# Fitting a nanobody to a ribosomal protein eL8-family domain

One leucine stands out at this site because the binder holds it by its backbone, as one β-strand holds another. It belongs to our target, a ribosomal protein eL8/eL30/eS12/Gadd45 domain-containing protein from Ligilactobacillus pobuzihii. Every structure here is computed, and each edit's effect is inferred from modelling, not measured.

Target: MRARKVITGTDTVLKQVRARQVVLVFVANNCAENTRKRFNDKCRSYDISLSQVYSEREISTAIGQKRSVIAVTDKGFGRKMLELLST

Starting nanobody: QVQLVESGGGLVQAGGSLRLSCAASGLTSDLKGMGWFRQAPGKEREFVAAINYYGITDYADSVKGRFTISRDNSKNTQYLQMNSLKPEDTAVYYCAATLVDYTRDDELFIYWGQGTQVTVSS

Folding the sequences together gives this model.
């Protein structure tokens, strides 16, 4: 069974942040302000790393699915995501 | 293609103060945060403080209330004001920069300075 490296979906990602089961969250920079603030507050509270630099299109292209909120469970994969998304 | 240069380290008596500076140069437009880590001999490198592009700060519990991080956007420079210094603050202090909006994880800081020694004598 392959290890799951990407968690998607706003509610699912929030649950995993509270459980401290993810290492880096990406929230699209064009998400609604209340969603961005909610993740900002929760990631800080649970000491989970957060990026809000990239658009939904950029995130979706990187993972091959249309998503505005994702999280990664592996630091190596998180660094690869950041490399792919960097210009 | 970002270079970080620390300054301001030195020897100080317990209870004293130091101000560290870190200047960033090069292709800095993608940076989203800057911060400080420290490493004492024989210990793991630890997070000290960070400030993100919006000016939001984060501090390790061991330095809260004593250290203040700030950023001067016009100079691409961050500062760490260290007050009420204790011998346990003795370490090499590293300036670091990141592409993410919030992290304490040194593996997510991708640019690093050479380090500056801070020694606090009792």
């Amino acid at each position: 069974m392959r290890a799951r490296k990407v968690i998607t979906g706003t509610d699912t990602v929030l649950k995993q942040v509270r459980a401290r089961q993810v290492v880096l969250v990406f929230v699209a920079n064009n998400c609604a302000e209340n969603t961005r603030k909610r993740f900002n507050d929760k990631c800080r509270s649970y000491d989970i790393s957060l990026s809000q630099v990239y658009s939904e299109r950029e995130i979706s292209t990187a993972i091959g699915q249309k998503r505005s909120v994702i999280a990664v469970t592996d630091k190596g994969f998180g660094r690869k995501m950041l490399e792919l998304l960097s210009t | 293609q970002v270079q970080l240069v620390e300054s301001g380290g030195g020897l100080v008596q317990a209870g004293g103060s130091l101000r560290l500076s870190c200047a960033a140069s090069g292709l800095t437009s993608d940076l989203k945060g800057m911060g400080w880590f420290r490493q004492a001999p024989g210990k793991e490198r630890e997070f000290v403080a960070a400030i993100n592009y919006y000016g939001i700060t984060d501090y390790a519990d061991s330095v809260k209330g004593r250290f203040t991080i700030s950023r001067d956007n016009s100079k691409n420079t961050q500062y760490l004001q260290m007050n009420s210094l204790k011998p346990e603050d003795t370490a090499v202090y590293y300036c670091a920069a990141t592409l993410v909006d919030y992290t304490r994880d040194d593996e997510l800081f991708i640019y690093w300075g050479q380090g500056t020694q801070v020694t606090v004598s009792s």

Numbering runs sequentially along each chain. In the binder's CDR3 loop, Asp101 and Tyr102 pair backbones with that leucine, target Leu50. All edits are to the binder, and each variant is compared with the parent sequence, the best design so far.

## Aspartate in place of Thr57, isoleucine in place of Asp101, glutamine in place of Thr103

How would you characterise this variant's binding?

Prediction: Greatly impaired. In the parent sequence, Thr57 in CDR2 makes a backbone hydrogen bond to target Arg44, while Asp101 and Thr103 bond to the target's Gln52 backbone and Ser49. Isoleucine's side chain cannot hydrogen-bond, which may matter, but the variant has no reliable placement to inspect.

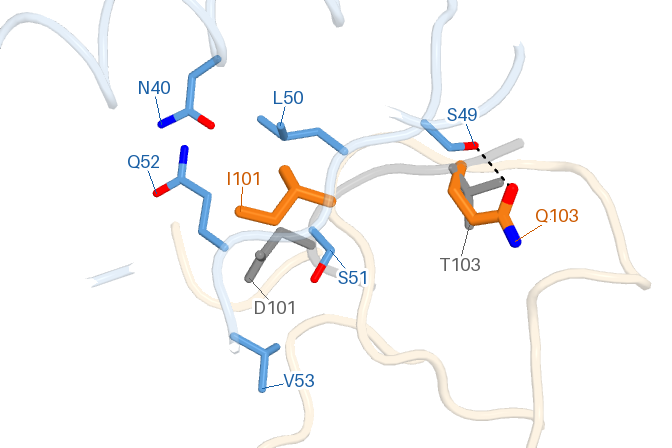
Isoleucine in place of Asp101 and glutamine in place of Thr103, with old side chains gray, new ones orange and target residues, including Ser49 and Gln52, blue. The close-ups each come from a single predicted structure, whose polar contacts are dashed; the text follows the consensus of the predictions, so the two can differ.

## Phenylalanine in place of Asp101 and Arg104, arginine in place of Asp105

Which way does affinity shift?

Prediction: Steeply downward, with no dependable model of the complex. Asp105 normally forms a salt bridge with target Lys75, and Arg104 lies against target Asp47. Losing these charge matches is a plausible cost, as is crowding the strand at position 101.

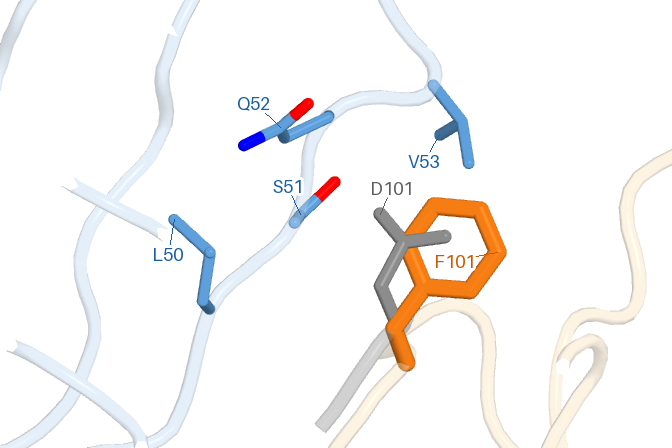
Phenylalanine in place of Asp101, with target Leu50 to Val53.

## Serine in place of Asp30 and Thr103, glutamate in place of Asp101

Is the binder likely to become stickier?

Prediction: No, likely unchanged. Glu101 keeps the strand bonds and reaches target Val53, Ser103 still bonds to target Ser49, and Ser30 in CDR1 grazes target Ser86. The conservative CDR3 edits seem to preserve the chemistry the strand needs. The parent sequence stays.

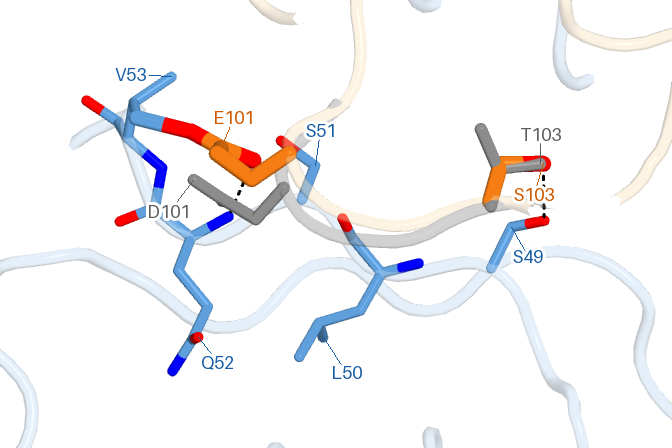
Glutamate in place of Asp101 and serine in place of Thr103, with target Ser49 to Val53.

## Tryptophan in place of Tyr102, glycine in place of Glu107

What is the binding outcome?

Prediction: Impaired binding. Trp102 keeps the backbone pairing and still lies against target Arg44, Asp47 and Ile48, but loses tyrosine's hydrogen bond to Asp47. Gly107 gains a backbone bond to target Arg79. The missing hydroxyl may be responsible, or the loss of an acid near target Lys75.

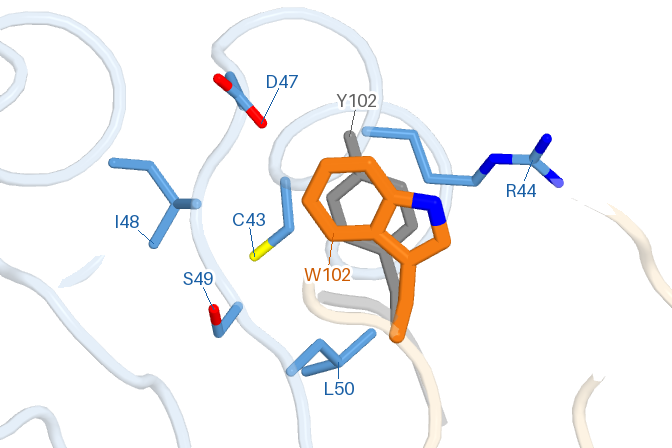
Tryptophan in place of Tyr102, with target Arg44, Asp47 and Ile48.

## Leucine in place of Lys32, tyrosine in place of Val100, lysine in place of Arg104

In which direction does affinity move?

Prediction: Far downward. In the parent sequence, Lys32 meets target Val53, Arg104 meets target Asp47, and Val100 sits against target Ser51 and Leu82. Tyrosine may be too large for valine's space, though without a trustworthy pose this is conjecture.

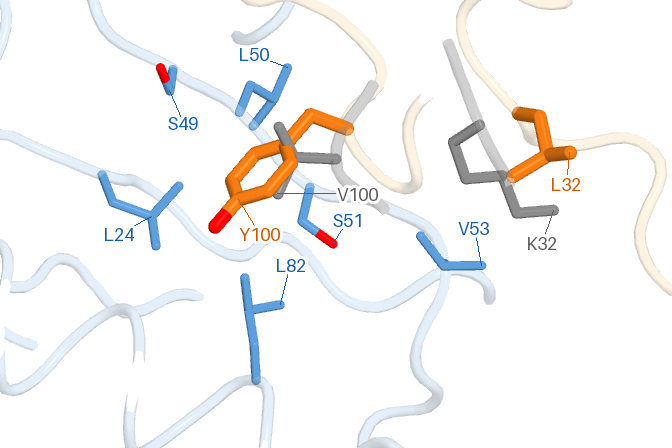
Tyrosine in place of Val100 and leucine in place of Lys32, with target Ser51, Val53 and Leu82.

## Serine in place of Asp30, valine in place of Leu99

Does this pair make a stickier binder?

Prediction: No, likely about the same. Position 30 has no lasting contact either way. Val99 exchanges leucine's glancing contacts with target Val53 and Ser86 for packing against target Leu82, apparently an even trade. Neither edit is kept.

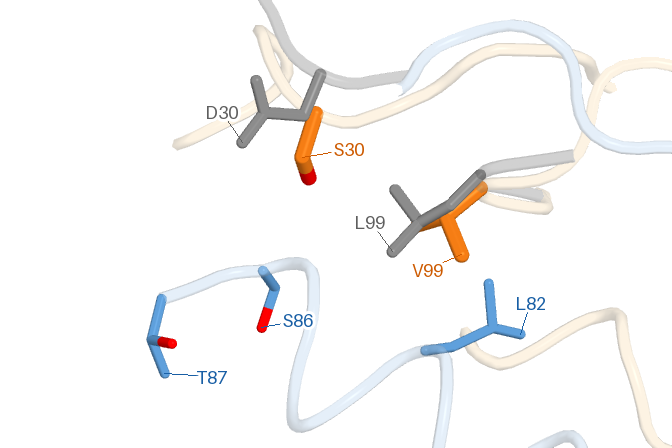
Valine in place of Leu99 and serine in place of Asp30, with target Leu82 and Ser86.

## Threonine in place of Lys32, leucine in place of Ile110

How does binding fare?

Prediction: Improved binding. Thr32 gives up lysine's contact with target Val53, while Leu110 rests against target Arg79, where isoleucine made no stable contact. Binder Glu107 also settles against target Lys75. The hydrocarbon stems of these basic residues offer packing surface, which may explain the gain. Both edits enter the parent sequence.

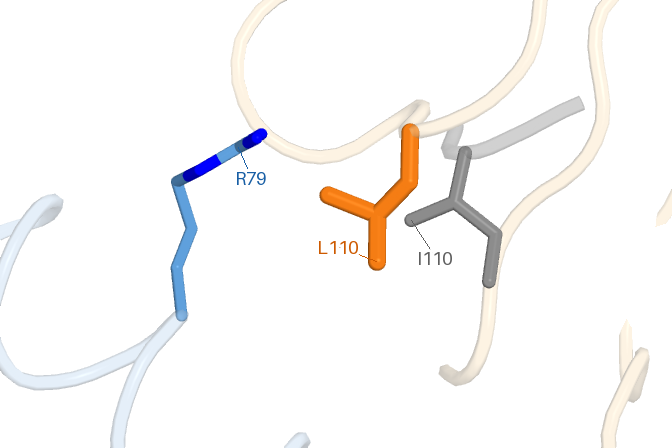
Leucine in place of Ile110, with target Arg79.

## Leucine in place of Thr57, lysine in place of Arg104, threonine in place of Glu107

Where does affinity go?

Prediction: Downward; it likely drops. Thr107 retains the backbone bond to target Arg79 but loses target Lys75, and Lys104 only brushes target Asp47, where arginine packed. Position 57 stays marginal, so the loosened contacts between opposite charges are the likelier cause.

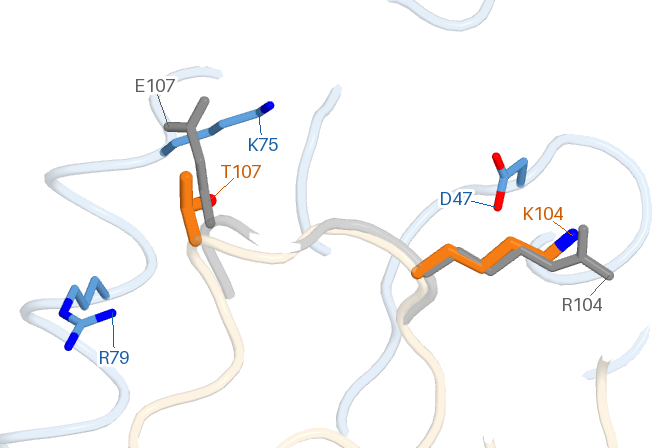
Threonine in place of Glu107 and lysine in place of Arg104, with target Asp47, Lys75 and Arg79.

## Tyrosine in place of Asp30, isoleucine in place of Leu99, serine in place of Asp101

Should we expect a stickier binder?

Prediction: No, likely far less sticky. In the parent sequence, Asp30 skims target Ser86, Leu99 meets target Leu82, and Asp101 holds the strand. The variant cannot be placed with confidence, so its contacts cannot tell us which edit matters.

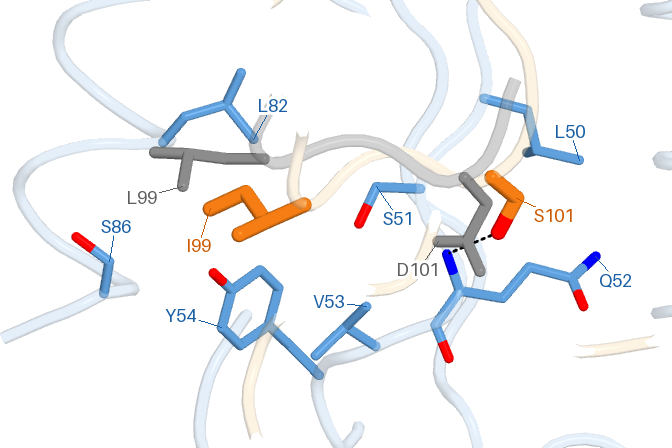
Serine in place of Asp101 and isoleucine in place of Leu99, with target Leu50, Gln52 and Leu82.

## Leucine in place of Gly33, aspartate in place of Glu107, phenylalanine in place of Leu108

How would you describe the effect on binding?

Prediction: Greatly improved. Leu108 packed only against target Leu24; Phe108 spans the target's strand residues Val23, Leu24 and Ser49 and helix residues Lys75, Gly78, Arg79 and Leu82. Binder Phe109 gains a backbone bond to target Arg79.

Asp107 keeps glutamate's contacts and Leu33 makes no lasting ones. A ring filling a largely nonpolar pocket is therefore the likeliest explanation, although no variant isolates it. All three edits are carried forward.

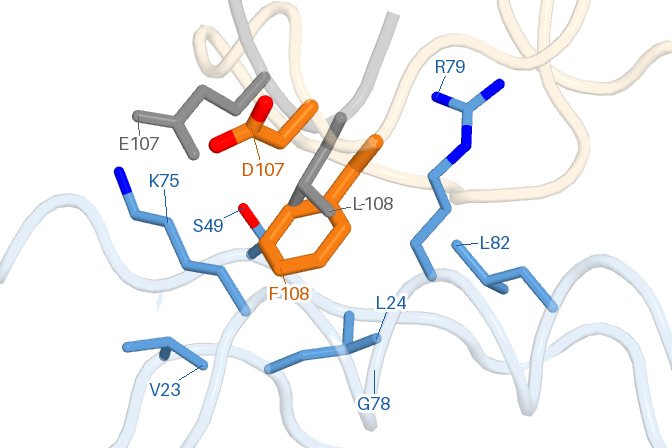
Phenylalanine in place of Leu108 and aspartate in place of Glu107, with target Leu24, Lys75, Arg79 and Leu82.

## Arginine in place of Asp58, lysine in place of Arg104

Which way do these edits push affinity?

Prediction: Downward. Arg58 in CDR2 comes just within reach of target Arg44, and binder Tyr102 loses its packing there. Like charges may be nudging Arg44 away. Lys104, like the arginine before it, only skims target Asp47.

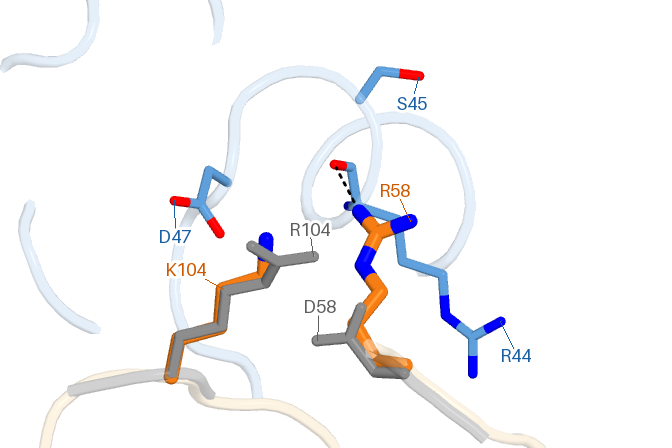
Arginine in place of Asp58 and lysine in place of Arg104, with target Arg44 and Asp47.

## Serine in place of Asp101, leucine in place of Phe109

Is this variant likely to be stickier?

Prediction: No, likely less sticky. Ser101 preserves the strand hydrogen bonds but loses packing against target Ser51 and Gln52. Leu109 keeps the backbone bond to target Arg79, yet binder Leu110 slips off that residue. The smaller side chains may leave a looser fit.

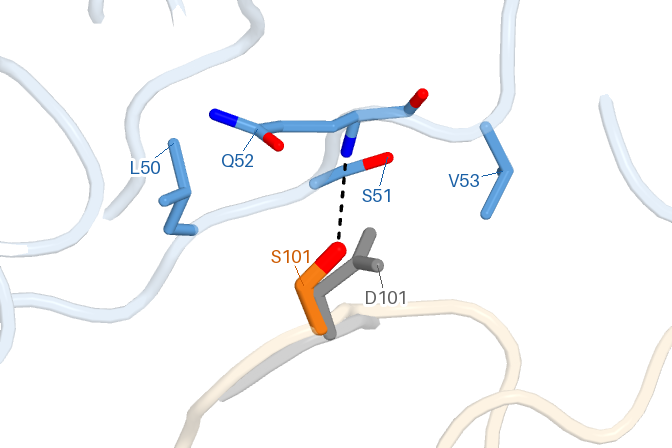
Serine in place of Asp101, with target Leu50 to Val53.

## Glycine in place of Asp105, leucine in place of Tyr111

What happens to binding?

Prediction: Severely impaired, with no convincing pose. Glycine removes the acid that pairs with target Lys75 and may make the loop too flexible. Tyr111 hardly reached target Ser86, but could have supported the loop's shape.

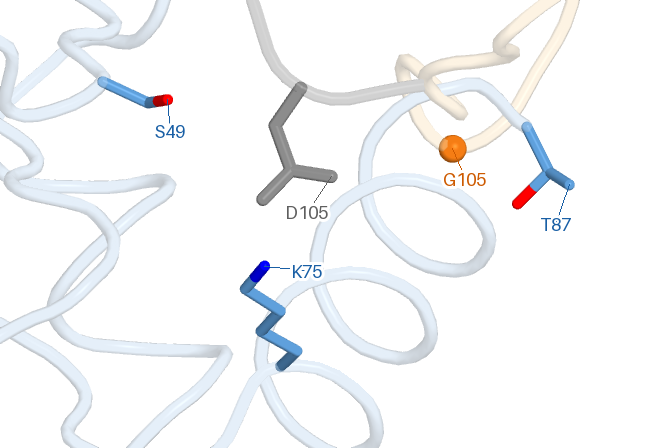
Glycine in place of Asp105, with the variant laid onto the parent sequence's pose and target Ser49 and Lys75 shown.

## Serine in place of Asn52 and Thr103

In which direction does affinity shift?

Prediction: Upward; it likely rises. Ser103 bonds to and packs against target Ser49 just as threonine did, and binder position 52 in CDR2 stays off the interface. Binder Val100 shifts from target Leu50 to Ser51, but the contacts do not really explain the gain. Both edits join the parent sequence.

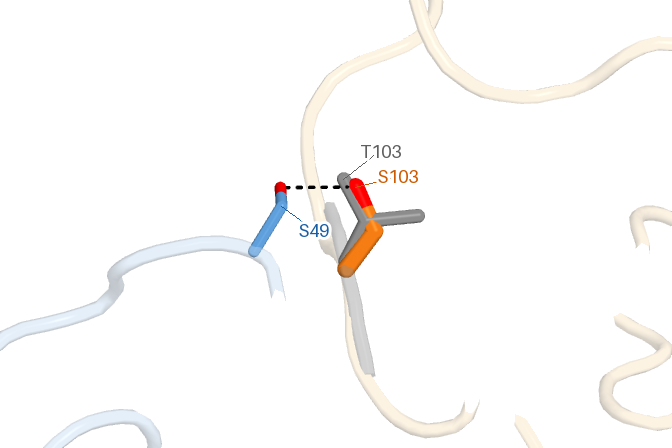
Serine in place of Thr103, with target Ser49.

## Glutamine in place of Asp107, aspartate in place of Phe108

Will these edits make the binder stickier?

Prediction: No, likely much less sticky. Asp108 gains a hydrogen bond to target Ser49 and a salt bridge with target Lys75, but forfeits the ring's broad packing. Gln107 keeps the backbone bond to target Arg79. New polar bonds seem poor compensation for an emptied hydrophobic pocket.

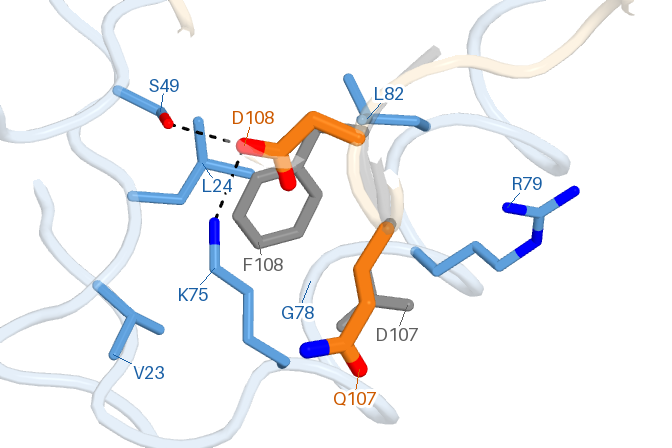
Aspartate in place of Phe108 and glutamine in place of Asp107, with target Leu24, Ser49, Lys75 and Arg79.

## Arginine in place of Asp30, leucine in place of Val100

How would you characterise the outcome here?

Prediction: Essentially unchanged binding. Arg30 adds a hydrogen bond to the backbone of target Val53, and Leu100 extends valine's packing to target Leu24 and Leu50. Extra contacts need not raise predicted affinity, and the parent sequence stays.

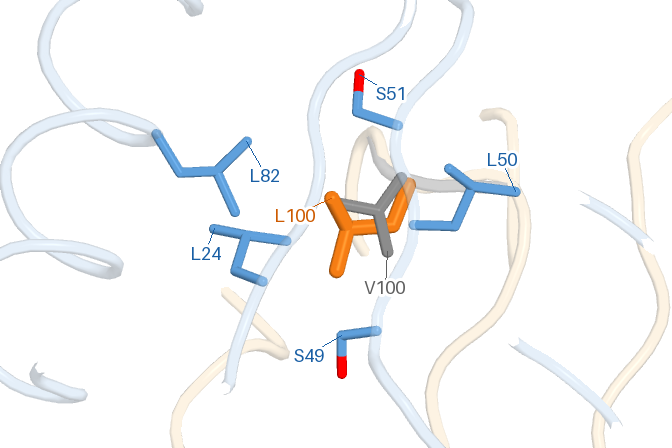
Leucine in place of Val100, with target Leu24, Leu50, Ser51 and Leu82.

## Threonine in place of Leu99, tyrosine in place of Ser103

Which way does affinity move?

Prediction: Sharply downward. Tyr103 loses serine's hydrogen bond to target Ser49, and Thr99 moves from target Ser86 to target Ser51, Val53 and Tyr54. Binder Asp101 also loses its bond to target Gln52. A bulky ring at 103 may be disturbing the loop's fit along the strand.

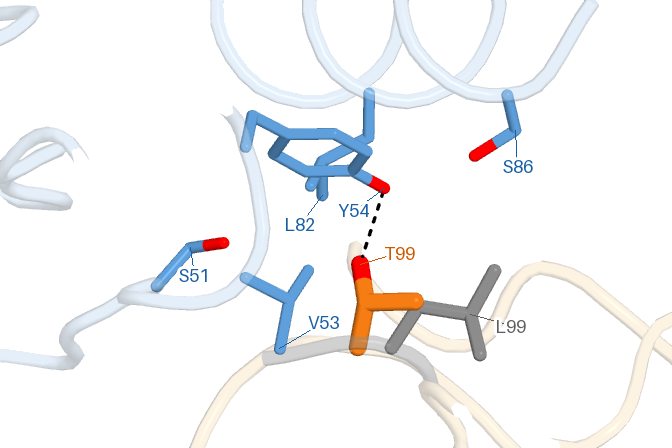
Threonine in place of Leu99, with target Ser51, Val53, Tyr54 and Ser86.

## Arginine in place of Thr32, threonine in place of Leu99, leucine in place of Val100

Is the binder likely to be any stickier?

Prediction: No, likely unchanged. Arg32 meets target Val53, as Thr32 now does; Thr99 trades packing for hydrogen bonds to target Tyr54 and Ser86; and Leu100 again reaches target Leu24 and Leu50. Threonine's tolerance here points toward Tyr103 as the previous variant's problem. None of these edits is kept.

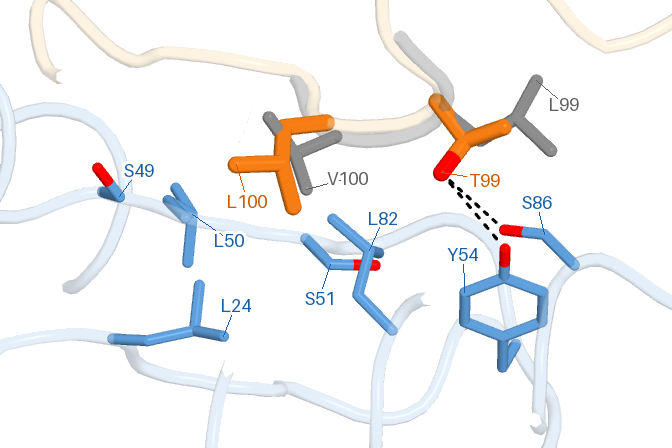
Leucine in place of Val100 and threonine in place of Leu99, with target Leu24, Tyr54 and Ser86.

## What does this target want?

The best design carries Thr32, Leu33, Ser52, Ser103, Asp107, Phe108 and Leu110. Its interface is confidently modelled, and it is predicted to bind far better than the starting nanobody.

Final sequence: QVQLVESGGGLVQAGGSLRLSCAASGLTSDLTLMGWFRQAPGKEREFVAAISYYGITDYADSVKGRFTISRDNSKNTQYLQMNSLKPEDTAVYYCAATLVDYSRDDDFFLYWGQGTQVTVSS

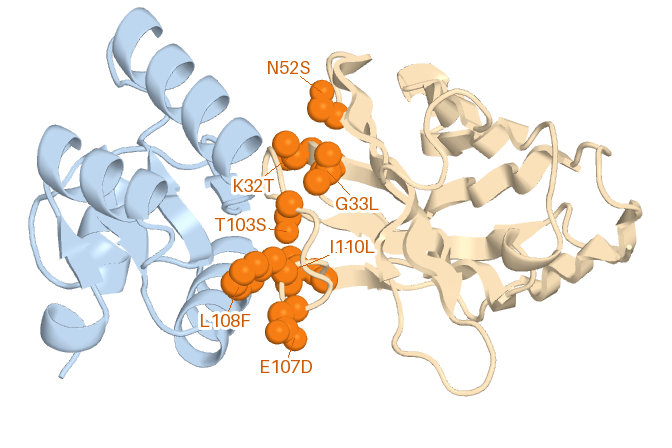
The final complex, with the target pale blue, the binder pale orange and side chains that differ from the start as orange spheres.

The predictions favor a CDR3 that pairs with the target's strand while covering the neighbouring helix. Along the strand, they favor a binder with valine or leucine at 100, an acid at 101, tyrosine at 102 to bond with target Asp47, a small hydroxyl residue at 103, and arginine at 104. Toward the helix, they favor aspartate at 105 facing target Lys75, an acid at 107, phenylalanine at 108 in the pocket and at 109 beside it, and leucine at 110 against target Arg79.

Binder positions 30, 32 and 99 appear more forgiving. Since the edits come in groups, each preference is an inference, but the predictions argue against bulky rings at 100 or 103, hydrophobic or shortened side chains at 101, removing the acid at 105, and putting a charge at 108.